Client: The target is a DUF3060 domain-containing protein from the Telluria group: MNSTSHKFAVAAAAMIMMTSAYARQDDAVGEVEMTDKVISISGSGHQRTVACDGRKLELAGTDNVITATGVCSAVEILGVKNTVSVEVKPKGKLEVTGADHTVTWKSEGKITQSVAGVGHKITRVK

The starting minibinder is: SKRKKYSKQYFQGMLKVLKKLIERYKKAKENGDKENVKIMKIIIKKFIRYMLRQMKNRGKPKDVKDILKELSKLVGDLDDEDILSYYKELLKEA

Structure prediction before any mutation:
């Protein structure tokens, strides 16, 4: 009987290193879920870079630092003390609800912006 | 493609966020900060609505049952008639 487990250390070590790096940046409860149309982030204390690539970015959380690369079709930020950097497509929507969010955004054209709450710092950049 | 269901961990993350929002709400009440109380009630109500919608659209039935039990406890323990009434109305629509 084979009582000894076979280990594939080389492949496992590489996967563990990449997983550990992402896990250390995201040590809060929650998850990033992705579909072909939406990137949905829940939880607290995420520090992540995600590629929007035409998707909607939804963030529901606290104390998250999110850098979105590529162009987002829309952005919704709900919670407290989130820091977000995004590009929003022309005619896209940026919705910010909560307290003490810091949002840096850019766009090649006009967008619809909806802001509710207090203490936000929302800055358009070139 | 088919509508992808989210993990239980996603919804557990939402519960953690709601607990933090409730803590800020309670602190504002304790400090007599009426303006912050009003704002935190709006945020909490919107967060509950968003959470229920995500559970309906993206939750697996077994996970939703567990998460809803915890959510209902949090709202009930909050002792806020406005939020509780709003929550009950949202549940009727689900």

Consultant: All the structures here are computed, and every verdict on binding is a prediction from a modeled interface, with nothing measured.

Client: The first round is K20H. What does the binder's Lys20 do?

Consultant: From helix 1, it lies against the target's Ser44 and Thr62, hydrogen-bonds to Ser44 and forms a salt bridge with Asp63. The swap scores below the start, which remains the working design. The model cannot place the variant reliably, perhaps because histidine, shorter and mostly uncharged, is a poor substitute for lysine at this polar patch.

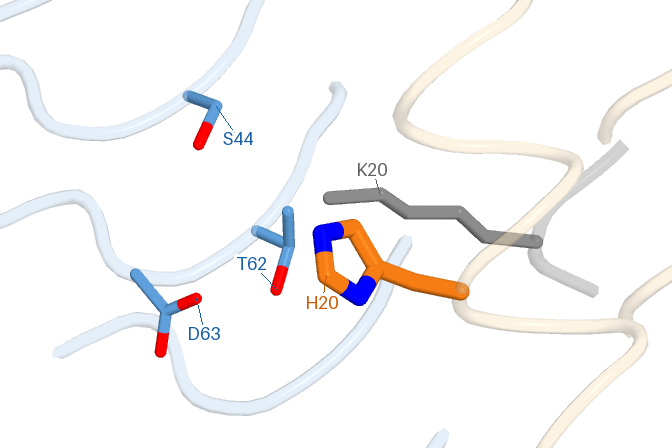
K20H, with the old side chain in gray, the new one in orange and the target's Ser44, Thr62 and Asp63 in blue. Here and below, any dashes link polar atoms that lie close in one sampled model; only those that persist from model to model count as bonds in the text.

Client: What about S1N+Y10L+K20V?

Consultant: Besides Lys20, this changes the binder's Ser1, which grazes the target's Asp36, and Tyr10 on helix 1, which rests on the target's Glu33, Ser40 and Ser42 and hydrogen-bonds to both serines, to Ser42 through backbone. The result is a poorer predicted binder, with no dependable docking. Replacing two polar interface residues with hydrocarbon side chains may be the cause, but their effects can't be separated.

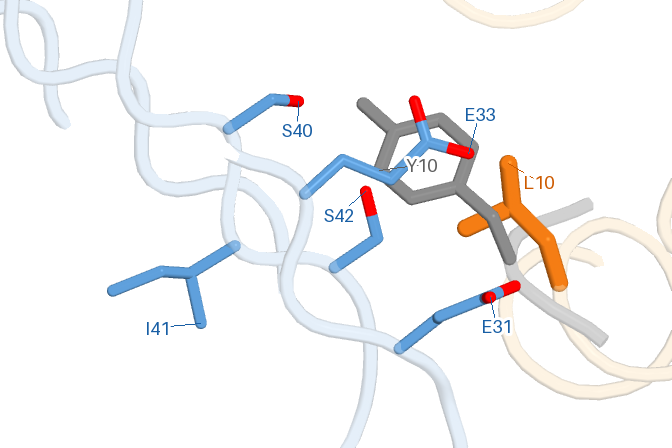
Y10L beside the target's Glu31, Glu33, Ser40, Ile41 and Ser42.

Client: And F47H, on helix 2?

Consultant: The binder's Phe47 covers the target's Ala60 and Leu78. With histidine, the design is less likely to bind, by the model, and its position is uncertain. A smaller, polar ring probably suits that hydrophobic patch less well.

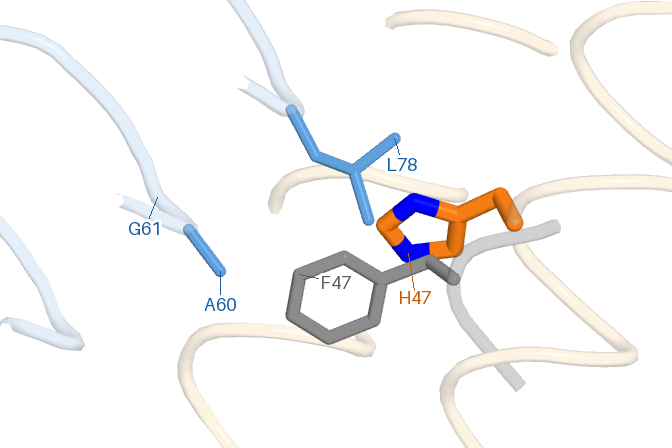
F47H with the target's Ala60, Gly61 and Leu78.

Client: How does Q12E+K16E+R58N fare?

Consultant: On the binder, Lys16 leans on the target's Val29, Gln12 just brushes it, and Arg58 brushes the target's Thr35. This combination scores far above the start and becomes the working design. Glu16 still meets Val29, while Glu12 and Asn58 have no lasting contact. The binder's Lys20 even loses its salt bridge to Asp63, and its Leu21 leaves the target's Val80. The swaps make the binder less positive, but the contacts don't explain the gain, and no one swap can claim it.

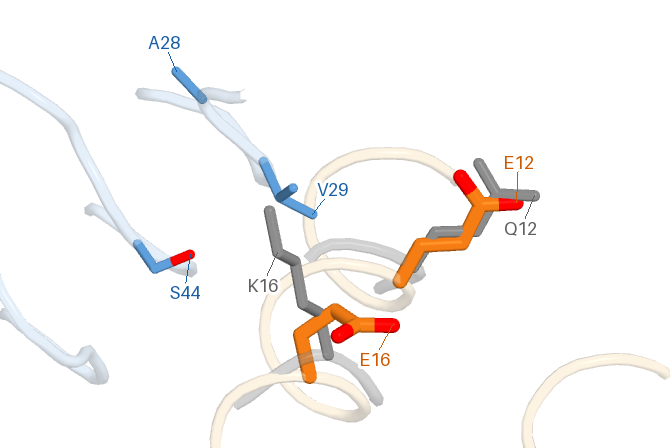
K16E and Q12E near the target's Ala28, Val29 and Ser44.

Client: What happens with Y10F+V17I?

Consultant: The binder's Tyr10 has its hydrogen bonds to the target's Ser40 and Ser42, and Val17, also on helix 1, sits against the target's Gly43, Gly61 and Thr62. The pair is predicted to be strongly deleterious, and no reliable complex emerges. Phenylalanine lacks the hydroxyl, and isoleucine may crowd a close fit against glycines; either could be responsible.

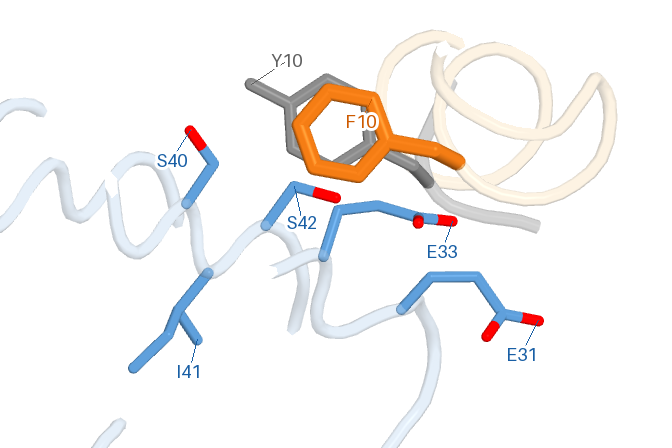
Y10F with the target's Glu31, Glu33, Ser40, Ile41 and Ser42.

Client: Where does K60M act?

Consultant: In a binder loop, where Lys60 has no regular contact with the target. The variant is superior by the score, so Met60 joins the working design. It makes no lasting contact either. Elsewhere, the binder's Lys4, Tyr10 and Tyr50 gain contacts with the target's Thr35, Ile41 and Glu76, respectively, while its Arg24 loses the target's Ala99. Any benefit seems indirect, perhaps through a small change in seating.

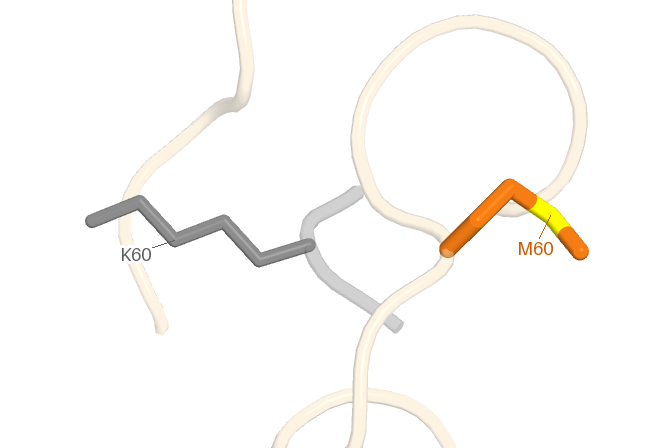
K60M, with the old binder laid onto the new pose and no target residue close enough to draw.

Client: What do the predictions say about Y10F+K20E?

Consultant: The binder's Tyr10 now spans the target's Glu33, Ser40, Ile41 and Ser42, and Lys20 touches and hydrogen-bonds to the target's Thr62. The variant is a much poorer predicted binder. Phe10 keeps only Ser42, and Glu20, though still on Thr62, brings a negative charge close to the target's Asp63. The binder's Lys46 gains a salt bridge to the target's Glu95, but its Arg53 loses one to Glu76. Repulsion and the reduced contact at position 10 could both contribute.

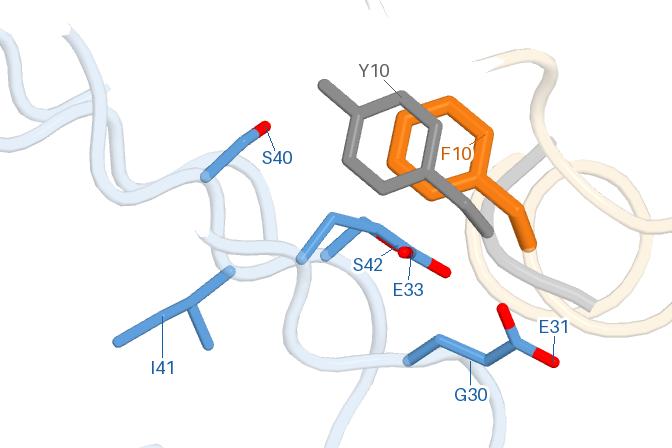
Y10F alongside the target's Gly30, Glu31, Glu33, Ser40, Ile41 and Ser42.

Client: And Y6D, in the binder's N-terminal loop?

Consultant: Tyr6 lies over the target's Glu33 and Ser40 and hydrogen-bonds to Ser40. Aspartate scores far below the working design, and the model finds no convincing placement. Losing the broad ring probably matters, and a negative charge beside Glu33 may add to the cost.

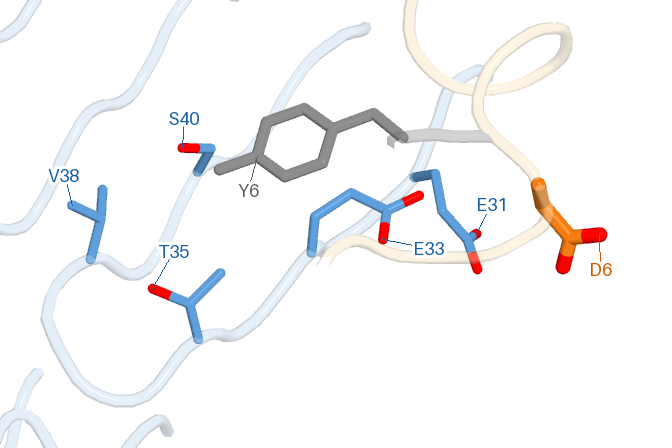
Y6D, with the variant laid onto the earlier design's pose, by the target's Glu31, Glu33, Thr35, Val38 and Ser40.

Client: What about R24A?

Consultant: The binder's Arg24, on helix 1, rests against the target's Val80 and forms a salt bridge with Asp100, though it is also near the positive Lys81. By the model, the alanine variant is far less likely to bind. Ala24 no longer holds on to the target, and the binder's Tyr10 loses Ile41. Arginine's reach and its pairing with Asp100 apparently outweigh any repulsion from Lys81.

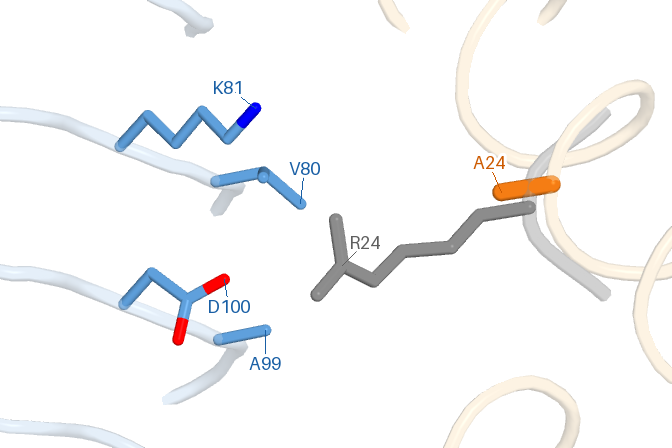
R24A with the target's Val80, Lys81, Ala99 and Asp100.

Client: How does Q54K compare?

Consultant: Gln54, on the binder's helix 2, makes only glancing contact with the target's Ser40 and Glu58. The swap is predicted to be neutral, so glutamine stays. Lys54 does form a salt bridge with Glu58, but the cost of drawing both charges away from water may cancel the benefit.

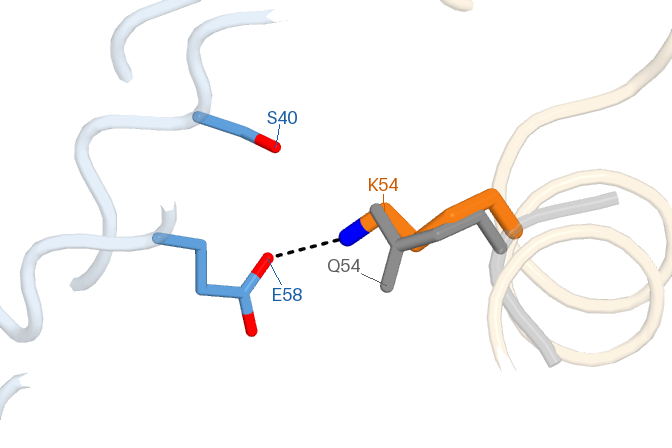
Q54K next to the target's Ser40 and Glu58.

Client: What happens with Y6M?

Consultant: This again replaces the binder tyrosine that covers the target's Glu33 and hydrogen-bonds to Ser40. The variant is far inferior by the score. Met6 makes no lasting contact, the binder's Ser7 loses its hydrogen bonds to Glu33, and its Lys4 comes away from the target's Thr35. Methionine is uncharged, so repulsion alone can't account for both results at this position. Tyrosine's ring and hydroxyl seem to anchor the loop.

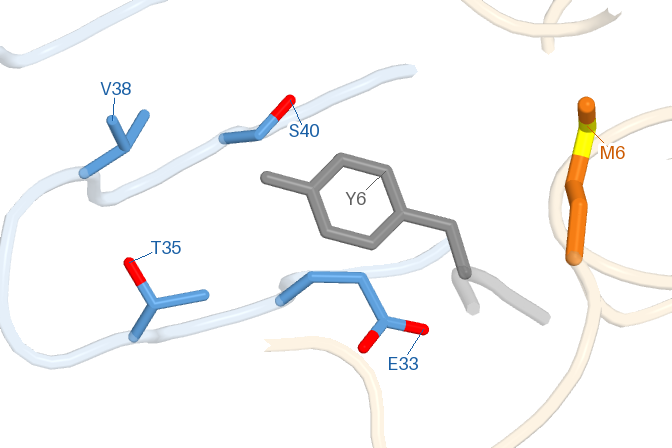
Y6M with the target's Glu33, Thr35, Val38 and Ser40.

Client: And Y50F+A94L?

Consultant: The binder's Tyr50, on helix 2, lies across the target's Glu58, Ala60, Glu76 and Leu78 and hydrogen-bonds to Glu58. Ala94, at the binder's C-terminus, is clear of the interface. Together the swaps give a better predicted binder, and both enter the working design. Phe50 covers the same residues without the hydrogen bond, Leu94 stays off the target, and the binder's Tyr10 loses Ile41. The ring appears to matter more than the hydroxyl here, though the gain could come from either swap.

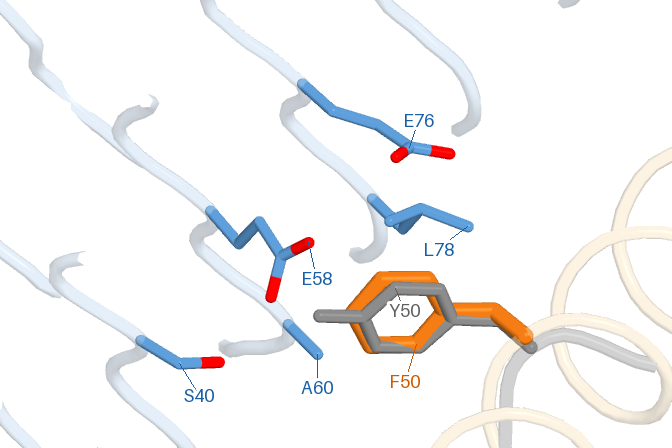
Y50F among the target's Ser40, Glu58, Ala60, Glu76 and Leu78.

Client: What does S7D+I43M+K46M change?

Consultant: The binder's Ser7 makes side-chain and backbone hydrogen bonds with the target's Glu33. On helix 2, Ile43 sits against the target's Thr97, Gly98 and Gly117, and Lys46 against Thr97 and Ala116. The set is predicted to be highly deleterious, leaving no trustworthy binding position. Aspartate could repel Glu33, and flexible methionines may fit that shallow surface poorly, but the swaps can't be judged individually.

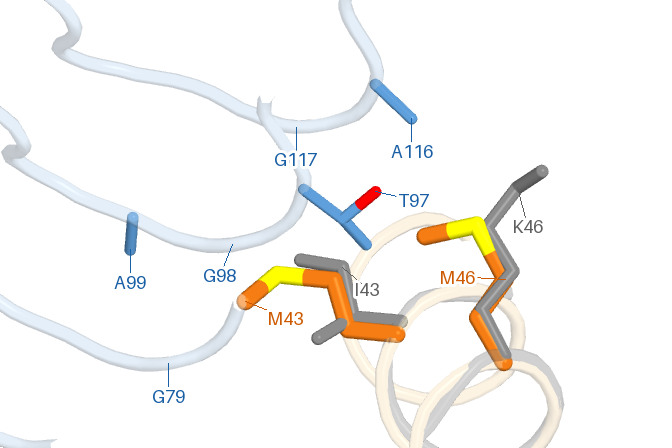
I43M and K46M, with the variant laid onto the earlier design's pose, by the target's Gly79, Thr97, Gly98, Ala99, Ala116 and Gly117.

Client: How about Q9K?

Consultant: Gln9, on the binder's helix 1, skims the target's Gly30, Glu31 and Ser42. Lysine scores about level with the working design and isn't adopted. It skims the same residues without pairing with Glu31, so the position is probably too peripheral for the charge to help.

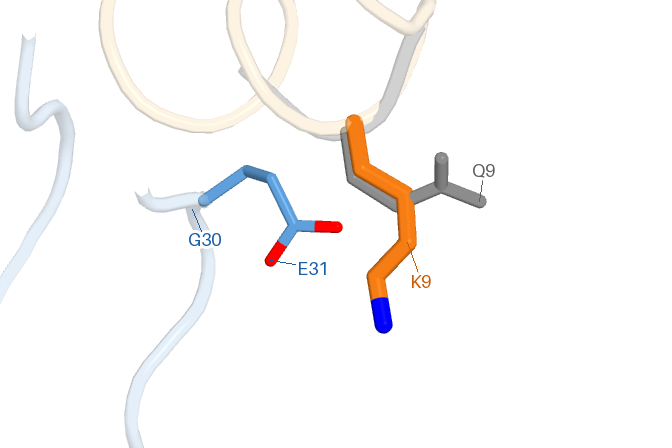
Q9K near the target's Gly30 and Glu31.

Client: And I67K?

Consultant: Ile67 is on the binder's helix 3 and has no regular contact with the target. The lysine variant is much less likely to bind, by the model. Lys67 is also off the interface, yet the binder's Lys20, Leu21 and Phe50 lose the target's Thr62, Gly79 and Glu76, respectively. Isoleucine may support the binder's core, where a charge could unsettle the helices that face the target.

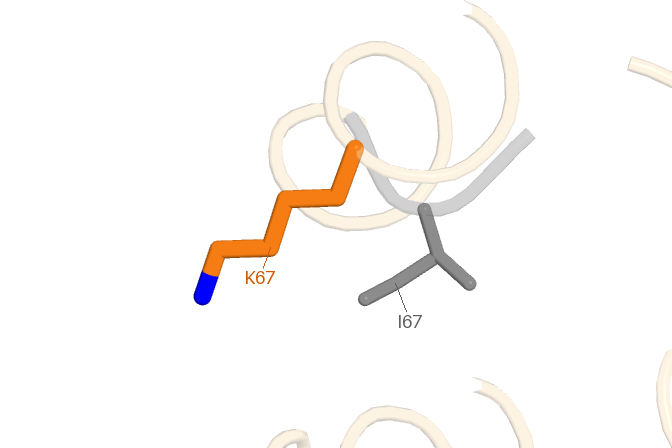
I67K, with the old binder laid onto the new pose and no target residue within drawing range.

Client: What about E12K?

Consultant: The binder's Glu12, on helix 1, makes no sustained contact with the target. Reversing its charge is predicted to be neutral, and glutamate stays. Lys12 is equally detached, although the binder's Gln9 settles against the target's Gly30. Charge at this position seems to matter little.

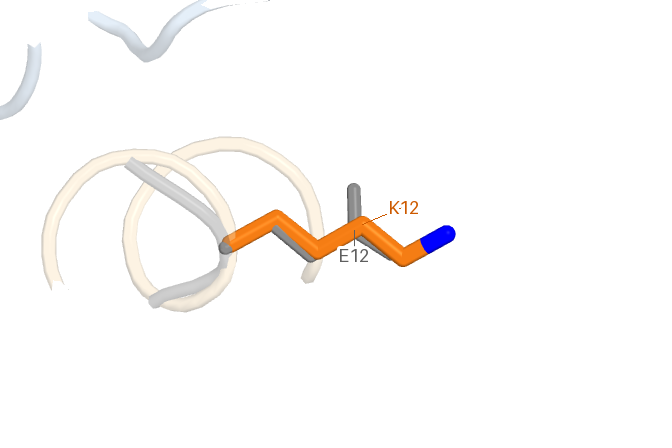
E12K, with no target residue near enough to be shown.

Client: Which design is best overall?

Consultant: The one carrying Q12E+K16E+R58N+K60M+Y50F+A94L, which scores far above the start and has a confidently modeled interface. Its sequence is: SKRKKYSKQYFEGMLEVLKKLIERYKKAKENGDKENVKIMKIIIKKFIRFMLRQMKNNGMPKDVKDILKELSKLVGDLDDEDILSYYKELLKEL

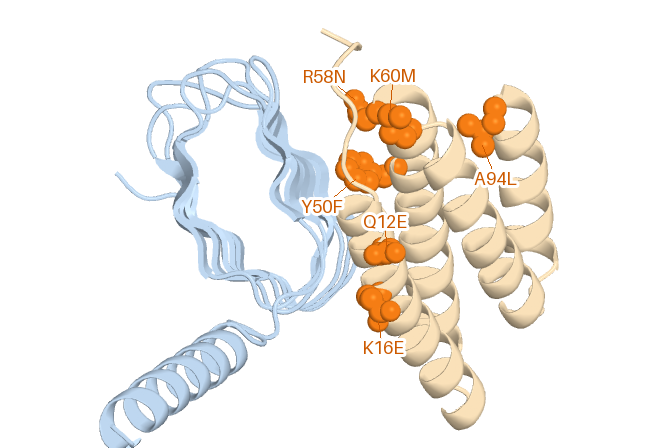
The whole final complex, with the target in pale blue, the binder in pale orange and the side chains that differ from the start as orange spheres.

Client: So what does this target want from a binder?

Consultant: The predictions favor tyrosine at binder positions 6 and 10, over the target's Glu33, Ser40 and Ser42, with Ser7 hydrogen-bonding to Glu33. They favor hydrophobic rings at binder positions 47 and 50, over the target's Ala60 and Leu78, and the ring at 50 needs no hydroxyl. The binder's Arg24 supplies a long positive side chain for the target's Asp100, and lysine is preferred at binder position 20, by the target's Thr62 and Asp63. The binder's Val17 and Ile43 fit against glycine-rich target loops, with Lys46 alongside. The evidence for positions 7, 10, 17, 43 and 46 comes only from combined swaps.

The predictions argue against removing the ring at binder position 6, making 47 polar, shortening 24, putting acids beside the target's Glu33 or Asp63, or burying a charge at the likely core position 67. Lysine at binder positions 9, 12 or 54 brings no predicted gain, even when it forms a salt bridge.